Editing a minibinder against a Rhizobium NUDIX hydrolase

The target is a MutT/NUDIX family NTP pyrophosphohydrolase from Rhizobium, and the binder is a 64-residue miniprotein with three helices. Every structure and every effect on binding here is a model's prediction, with nothing measured.

Target sequence: MLEHTPEFQSVLRHRLPDIPQAGAVCLRRTGQDVEILLVGSKRNGRWGLPKGHIEGSETTYAAAEREAFEEAGIRGKVSVRPFGDFTYFKGADMQRYKVTSHILHVTSVADTFPEYKTRETRWFLINDAAIEAGQPGLRALLKRLLLEASTSGNLSRAMTDFEVAPIWYDP

Starting binder: MDFDFDAYDEIMEDLFYAFIFYLRKNNPDLYKPFKEYIKDSFGDDDDELSVEELLEALIEFLSQ

Predicted starting complex, target first:
Amino acid sequence: MLEHTPEFQSVLRHRLPDIPQAGAVCLRRTGQDVEILLVGSKRNGRWGLPKGHIEGSETTYAAAEREAFEEAGIRGKVSVRPFGDFTYFKGADMQRYKVTSHILHVTSVADTFPEYKTRETRWFLINDAAIEAGQPGLRALLKRLLLEASTSGNLSRAMTDFEVAPIWYDP
Amino acid sequence: MDFDFDAYDEIMEDLFYAFIFYLRKNNPDLYKPFKEYIKDSFGDDDDELSVEELLEALIEFLSQ
Repeated sequence: MLEHTPEFQSVLRHRLPDIPQAGAVCLRRTGQDVEILLVGSKRNGRWGLPKGHIEGSETTYAAAEREAFEEAGIRGKVSVRPFGDFTYFKGADMQRYKVTSHILHVTSVADTFPEYKTRETRWFLINDAAIEAGQPGLRALLKRLLLEASTSGNLSRAMTDFEVAPIWYDP
Repeated sequence: MDFDFDAYDEIMEDLFYAFIFYLRKNNPDLYKPFKEYIKDSFGDDDDELSVEELLEALIEFLSQ
């Protein structure tokens, strides 16, 4: 049983209790480039997504949209389907959190927002974000996004899921 | 062929959490002091810890 490493890893990950959260992969186009917004952690400045707890009965995409604004002042069109997820640990409670991650197409950025000045926010080229993110699952998630964007390209080929499919699923 | 450090780190994260989950359920007499050690070492803030930081802390804790 335990000698089936890939199957064991999948079963182990599936059985572990993670605390659910939602987060936003906030994308904007700057000329020919795609940029992602990352938020620095308070203690280490470790880069991550705007993210947080799912409140009341909100969906993960609604929570992702809310957290993007609360932590980074970002407004936009958030996809209904998750792009993926990643995990991280908090020191205070030694609990693992699972962040259901939604693509968000940025339409505006506010000058002030609820968590303004509590953490640094920074725009990264998508390639740099996939390197600079602090969580290994987030780096893997962003590398997948980069690969999908690269294979789709922007030479009038089929759009990636984050530019086409999410829009028609938004409320 | 590049080594996939992110995949390796994800595996280490899963194994570490499985160990912590096991301790929490089955050896609270070890788990509770380790949790206090983490709190004393990194404080009460709501900030993220890497698997490397947690593993180093575990090694230090077990070496005392």

The binder's first helix lies across the target's Leu16, Pro17 and Phe89, and its acidic residues pair with target Arg13, Arg96, Arg139 and Lys143. The first and second helices gather around target Met94, in a loop. The acidic loop before the third helix hydrogen-bonds, backbone to backbone, with target Phe89 and Gly91. Every edit is to the binder, and each variant is compared with the running best, initially this design.

1. Does Asp47 to Asn, in the acidic loop, raise, lower or preserve binding? It is predicted to lower it. Asp47 lies against target Ser41, Lys42 and Arg43, hydrogen-bonding to the backbone of the latter two. Asn keeps the backbone link to target Gly91 and still touches Arg43, but the rest of that hold goes, which may explain the drop. The edit is discarded.

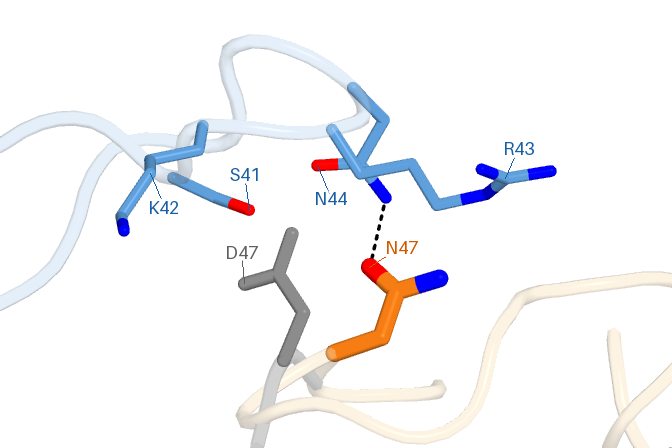
Asp47 to Asn beside target Ser41, Lys42, Arg43 and Asn44, with the old side chain gray, the new one orange and target residues blue. Throughout, dashed lines are the polar contacts of just the one model drawn; the discussion ignores those that don't recur across predictions.

2. Do Ile20 to Tyr, in the first helix, and Glu53 to Thr, in the third, improve affinity? No, predicted affinity drops sharply. Tyr still meets target Met94, as Ile does, and adds a hydrogen bond to the backbone of target Ala92. Thr gives up the salt bridge to target Arg46. The binder shifts, and its Glu13 leaves target Thr87 and Arg96. Either edit could be responsible, and neither is kept.

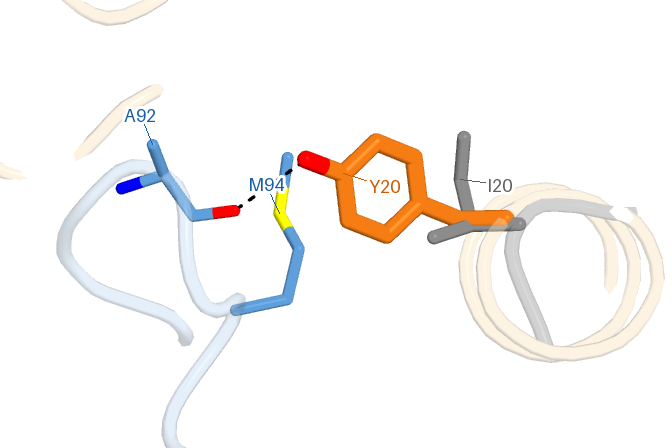
Ile20 to Tyr near target Ala92 and Met94, with the old binder overlaid on the new pose.

3. How does binding shift, if at all, with Asp6 to Lys, in the first helix, and Glu48 to Asp, in the acidic loop? It shifts downward in the model. Lys loses the salt bridges to target Arg139 and Lys143 and brings a like charge near them. The shorter Asp48 no longer pairs with target Lys51, though it keeps target Tyr88 and Gln135 and its backbone bonds to target Asn44 and Arg46. A poorer charge match is plausible at either site, and both edits are dropped.

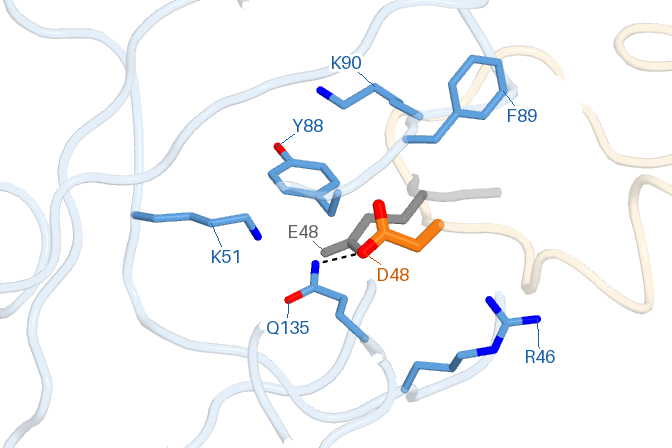
Glu48 to Asp among target Arg46, Lys51, Tyr88, Phe89, Lys90 and Gln135.

4. What is the call on Ile20 to Lys, in the first helix: keep, cut or indifferent? Cut, since predicted binding worsens greatly. Ile rests against target Met94, whereas Lys hardly reaches it. The binder moves, forming salt bridges to target Arg15 while its Asp6 loses target Arg139 and Lys143. Both replacements at position 20 come with a displaced binder, suggesting that a compact, nonpolar side chain helps seat it against the methionine.

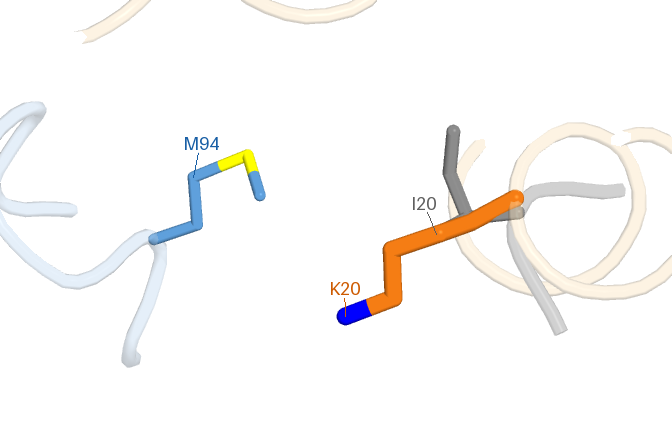
Ile20 to Lys beside target Met94, with the old binder overlaid on the new pose.

5. Is Leu49 to Phe, in the acidic loop, any cause for worry? No, it is expected to enhance binding. Leu touches target Gly91 and shares a backbone hydrogen bond with target Phe89. Phe preserves both, also lies against target Phe89 and Lys90, and bonds through its backbone to target Gln135. The broad ring probably covers this strand more fully. Elsewhere, binder Phe16 reaches target Met94 and binder Tyr17 engages target Gln95. This variant becomes the running best.

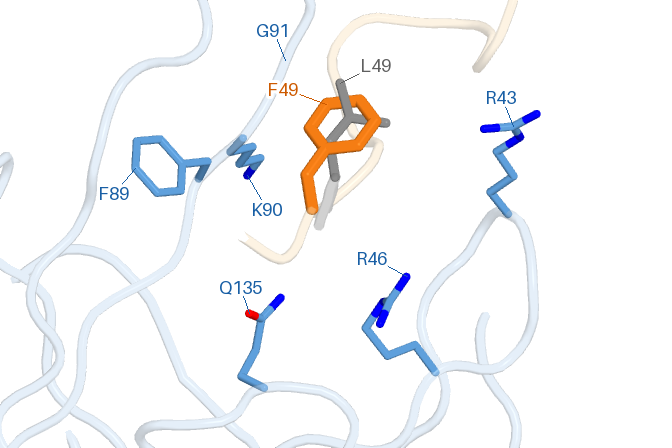
Leu49 to Phe among target Arg43, Arg46, Phe89, Lys90, Gly91 and Gln135.

6. What does Lys39 to Tyr, in the second helix, do to the interaction? It loosens it greatly, by prediction. Both side chains only graze target Ala92, so the local contacts do not explain the loss. Farther off, binder Phe16 leaves target Met94 and binder Tyr17 loses its bond to the backbone of target Arg96, hinting at an indirect effect. Lys39 stays.

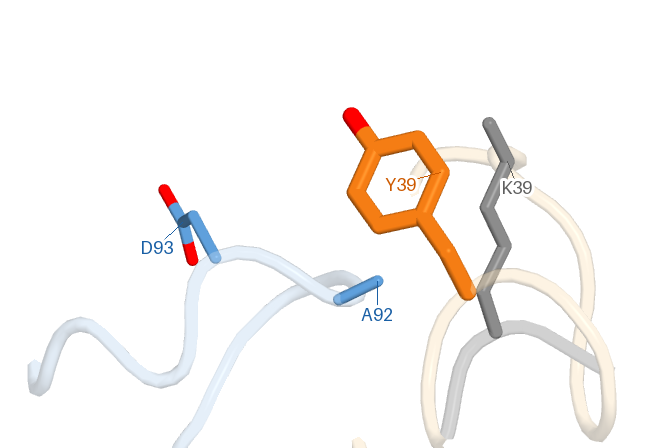
Lys39 to Tyr near target Ala92 and Asp93.

7. Do Asp14 to Ala, in the first helix, and Phe34 to Tyr, in the second, raise, lower or preserve binding? They lower predicted binding steeply, and the model can no longer place the binder reliably. In the running best, Asp14 pairs with target Arg13 and Arg96, and Phe34 rests on target Met94. Ala cannot form salt bridges, and Tyr adds a hydroxyl at a nonpolar contact. Either might be the cause, and both are discarded.

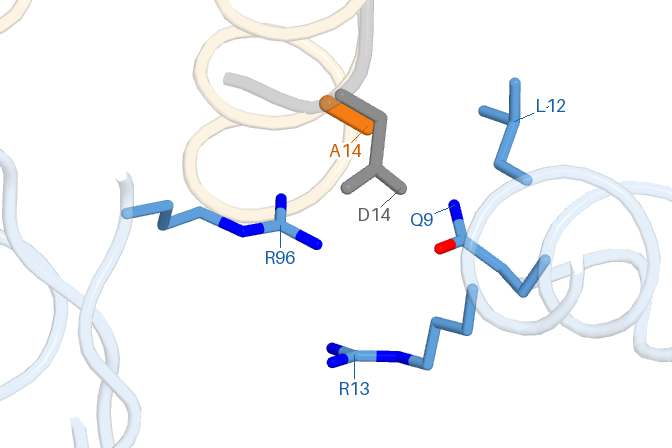
Asp14 to Ala with target Gln9, Leu12, Arg13 and Arg96.

8. Does Asp47 to Thr, in the acidic loop, improve affinity? Yes, computed affinity improves. Thr gives up the salt bridge that Asp now makes with target Arg43, yet still touches that residue and keeps the backbone link to target Gly91. Charge is apparently dispensable here, so its removal alone is unlikely to explain the Asn result, which comes from a design without Phe49. Branched Thr may steady the loop, though the contacts do not show why it helps. It joins Phe49 in the running best.

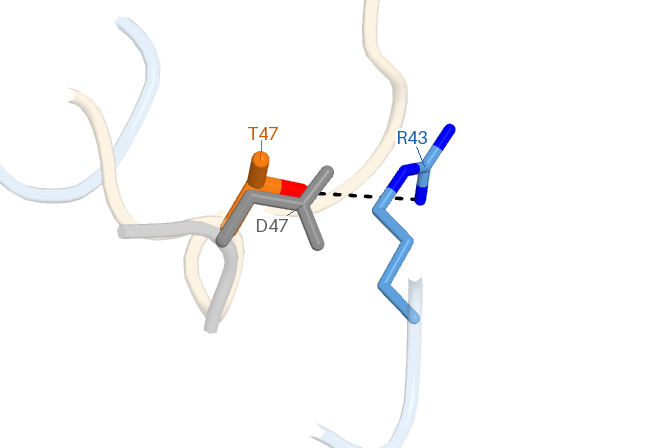
Asp47 to Thr beside target Arg43.

9. Which way, if any, does binding move with Glu10 to His, in the first helix, and Ser50 to Thr, just before the third? It moves upward in the prediction. Glu10 by now only brushes target Arg13, and His finds no lasting partner. Thr sits on target Pro136 as Ser does, with an extra methyl group that could suit the proline ring. The contacts offer no clear explanation, and neither edit can claim the gain alone. Both are carried forward.

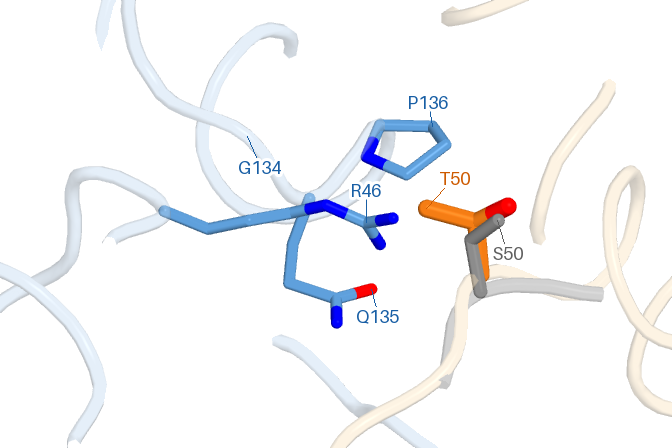
Ser50 to Thr near target Arg46, Gly134, Gln135 and Pro136.

10. Is Asp9 to Leu, in the first helix, one to keep, cut or shrug at? One to shrug at, as predicted binding is about flat. Both side chains lie on target Pro136, which seems to accept an acidic or a nonpolar neighbour. Binder Phe5 also reaches that proline, while binder Asp6 loses its salt bridge to target Lys143. The running best is unchanged.

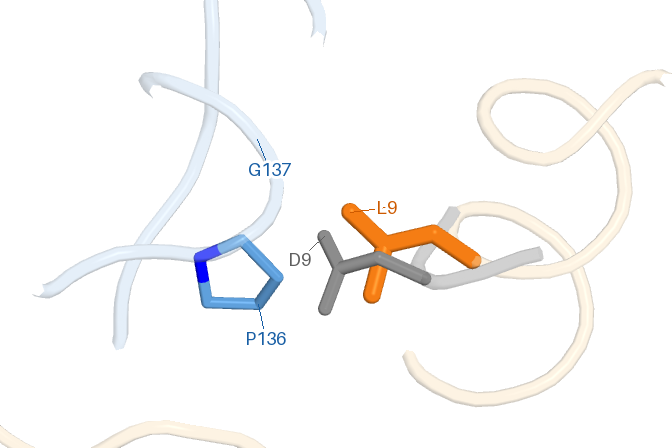
Asp9 to Leu beside target Pro136 and Gly137.

11. Should Ser41 to Thr, in the binder's second helix, raise concern? No, it seems to leave modelled binding alone. Neither side chain makes lasting contact with the target, so the added methyl group presumably has nothing to engage. Ser41 remains.

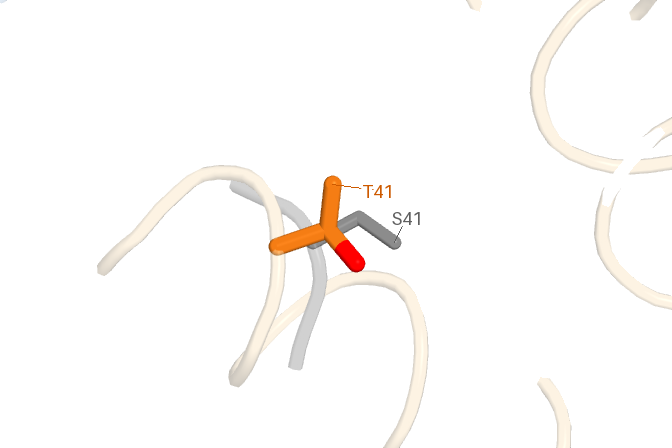
Ser41 to Thr, with no target residue near enough to draw.

12. What do Asp14 to Asn, in the first helix, and Glu52 to Tyr, in the third, do to the interaction? Nothing notable, as it is predicted to hold. Asn turns the salt bridge with target Arg96 into a hydrogen bond, and Tyr settles against target Pro136, which Glu only skims. A neutral polar group may suffice at position 14, unless Tyr is making up for a loss. Neither edit is adopted.

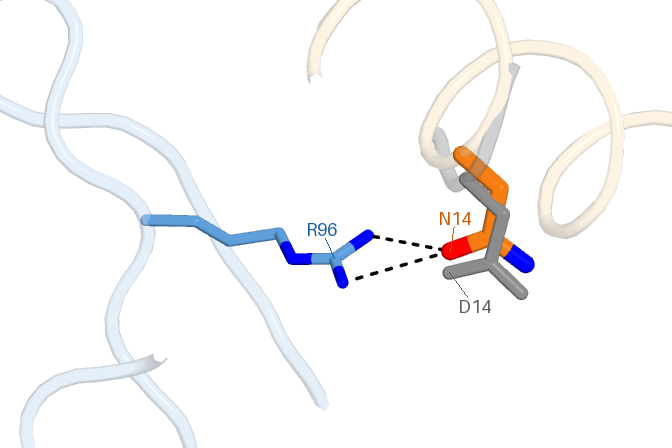
Asp14 to Asn beside target Arg96.

13. Do Asp6 to Phe and Phe21 to Ser, both in the first helix, raise, lower or preserve binding? They roughly preserve it in the model. Phe6 abandons target Pro136, Arg139 and Lys143 and scarcely meets target Ala140. Ser21 trades the ring's contact with target Pro17 for one with Arg15, and stays on target Leu16, hydrogen-bonding to its backbone. New contacts with target Phe8 and Arg15 may compensate. The Asp6 salt bridges thus look replaceable, at least in this combination, but the running best stands.

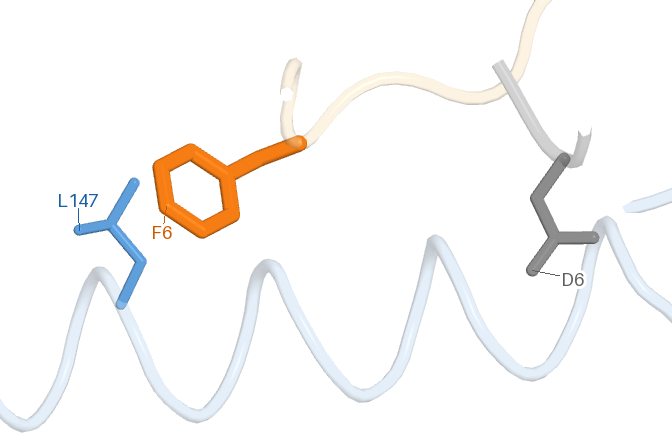
Asp6 to Phe with target Leu147, the old binder overlaid on the new pose.

14. Is affinity improved by Tyr17 to His, in the first helix, and Lys35 to Ser, in the second? No, predicted affinity is about steady. His keeps Tyr's contacts with target Leu16, Phe89 and Arg96 but lets go of target Pro17 and Gln95. Ser loses the salt bridge to target Asp93 and hydrogen-bonds to the backbone of target Ala92. A smaller ring may be enough to occupy the site at position 17. Neither edit is retained.

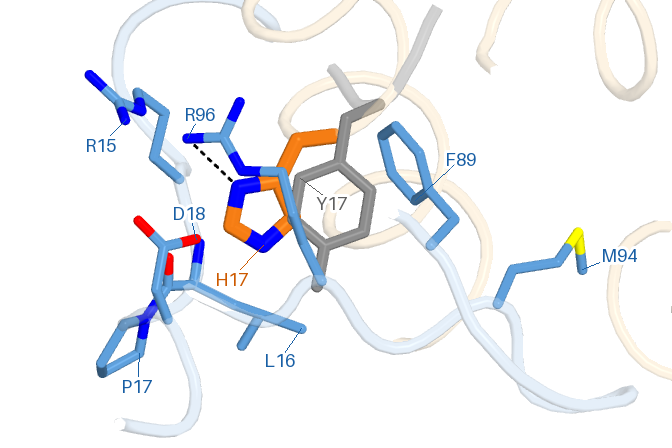
Tyr17 to His among target Arg15, Leu16, Pro17, Asp18, Phe89, Met94 and Arg96.

15. Does binding shift with Lys25 to Tyr, late in the first helix? It is not predicted to shift appreciably. Lys has no regular partner, while Tyr meets target Phe8. Aromatic rings often pack well together, but this contact is perhaps too peripheral to matter. Lys25 stays.

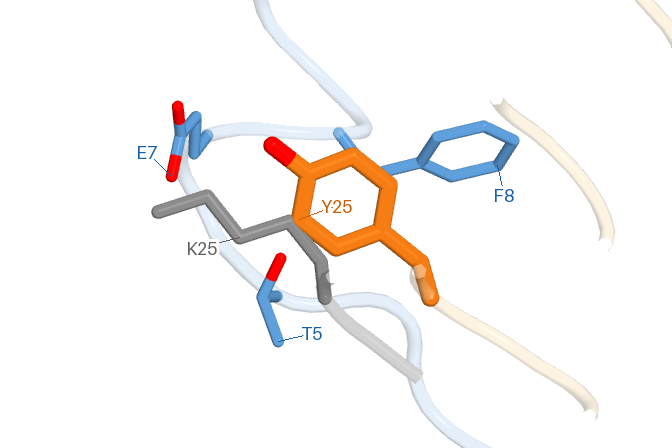
Lys25 to Tyr near target Thr5, Glu7 and Phe8.

16. Keep, cut or indifferent on Asp46 to Glu, in the acidic loop? Indifferent, because computed binding is essentially flat. Asp is just at the edge of contact with target Lys90, and the longer Glu forms a salt bridge with it. Such a pair between flexible side chains may offer little over their contacts with water. The edit is left out.

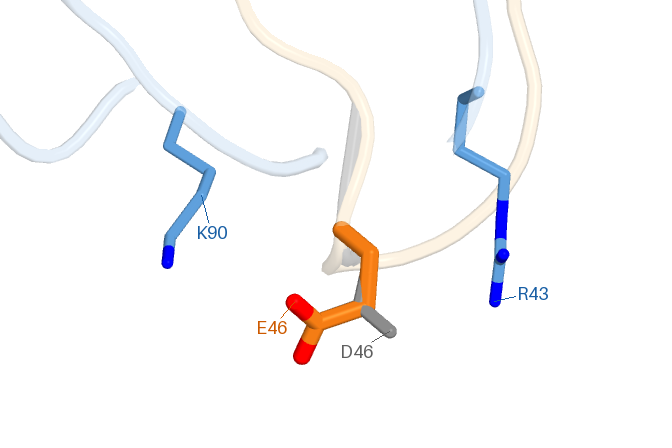
Asp46 to Glu near target Arg43 and Lys90.

17. Is there reason to fear Ala18 to Glu, in the first helix? No, predicted binding stays much the same. Ala just brushes target Leu16, while Glu lies against it, presumably using the nonpolar stem of its side chain. The extra contact brings no evident benefit, and Ala18 remains.

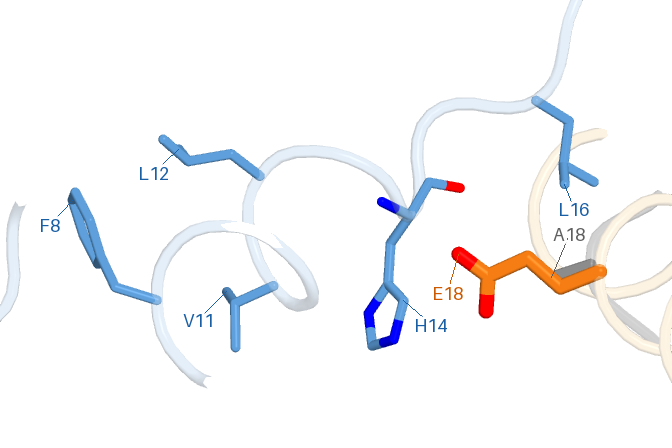
Ala18 to Glu among target Phe8, Val11, Leu12, His14 and Leu16.

The best design overall is variant 9, carrying Glu10 to His, Asp47 to Thr, Leu49 to Phe and Ser50 to Thr. It is predicted to bind far better than the start, and its interface is modelled with confidence.

Final binder: MDFDFDAYDHIMEDLFYAFIFYLRKNNPDLYKPFKEYIKDSFGDDDTEFTVEELLEALIEFLSQ

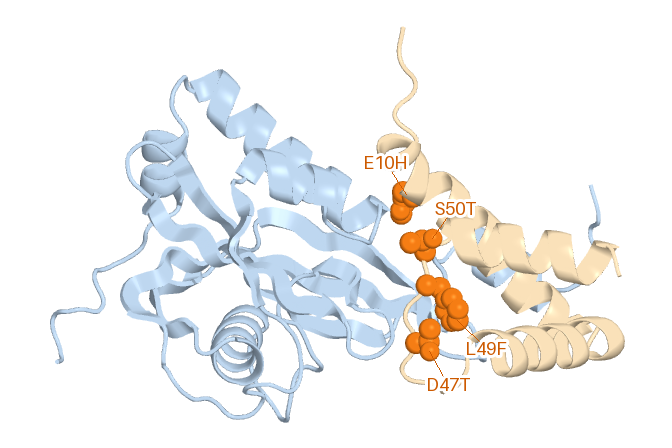
The whole final complex, with the target pale blue, the binder pale orange and the side chains that differ from the start as orange spheres.

The predictions favor a binder that covers the target's stretch from Phe89 to Met94 with nonpolar side chains. Binder Phe16, Phe49, Val51 and Leu54 meet target Phe89, while Phe16, Ile20, Phe34 and Leu54 surround target Met94. The best-supported choices are a compact nonpolar residue at 20, an aromatic ring at 49 and Thr at 47, with the binder loop's backbone bonded to target Phe89 and Gly91. His10 and Thr50 are favored as a pair.

Around this core, the predictions are consistent with a ring at binder position 17, an acidic or polar partner for target Arg96 at 14, and acids at 48 and 53 facing target Lys51 and Arg46, although these positions are only ever edited alongside others. They disfavor Lys at 20, Tyr at 39 and, in the starting design, Asn at 47. The pairs Tyr20 with Thr53, Lys6 with Asp48, and Ala14 with Tyr34 are also best avoided. Extra contacts from binder positions 18, 25 and 46 bring no clear predicted gain.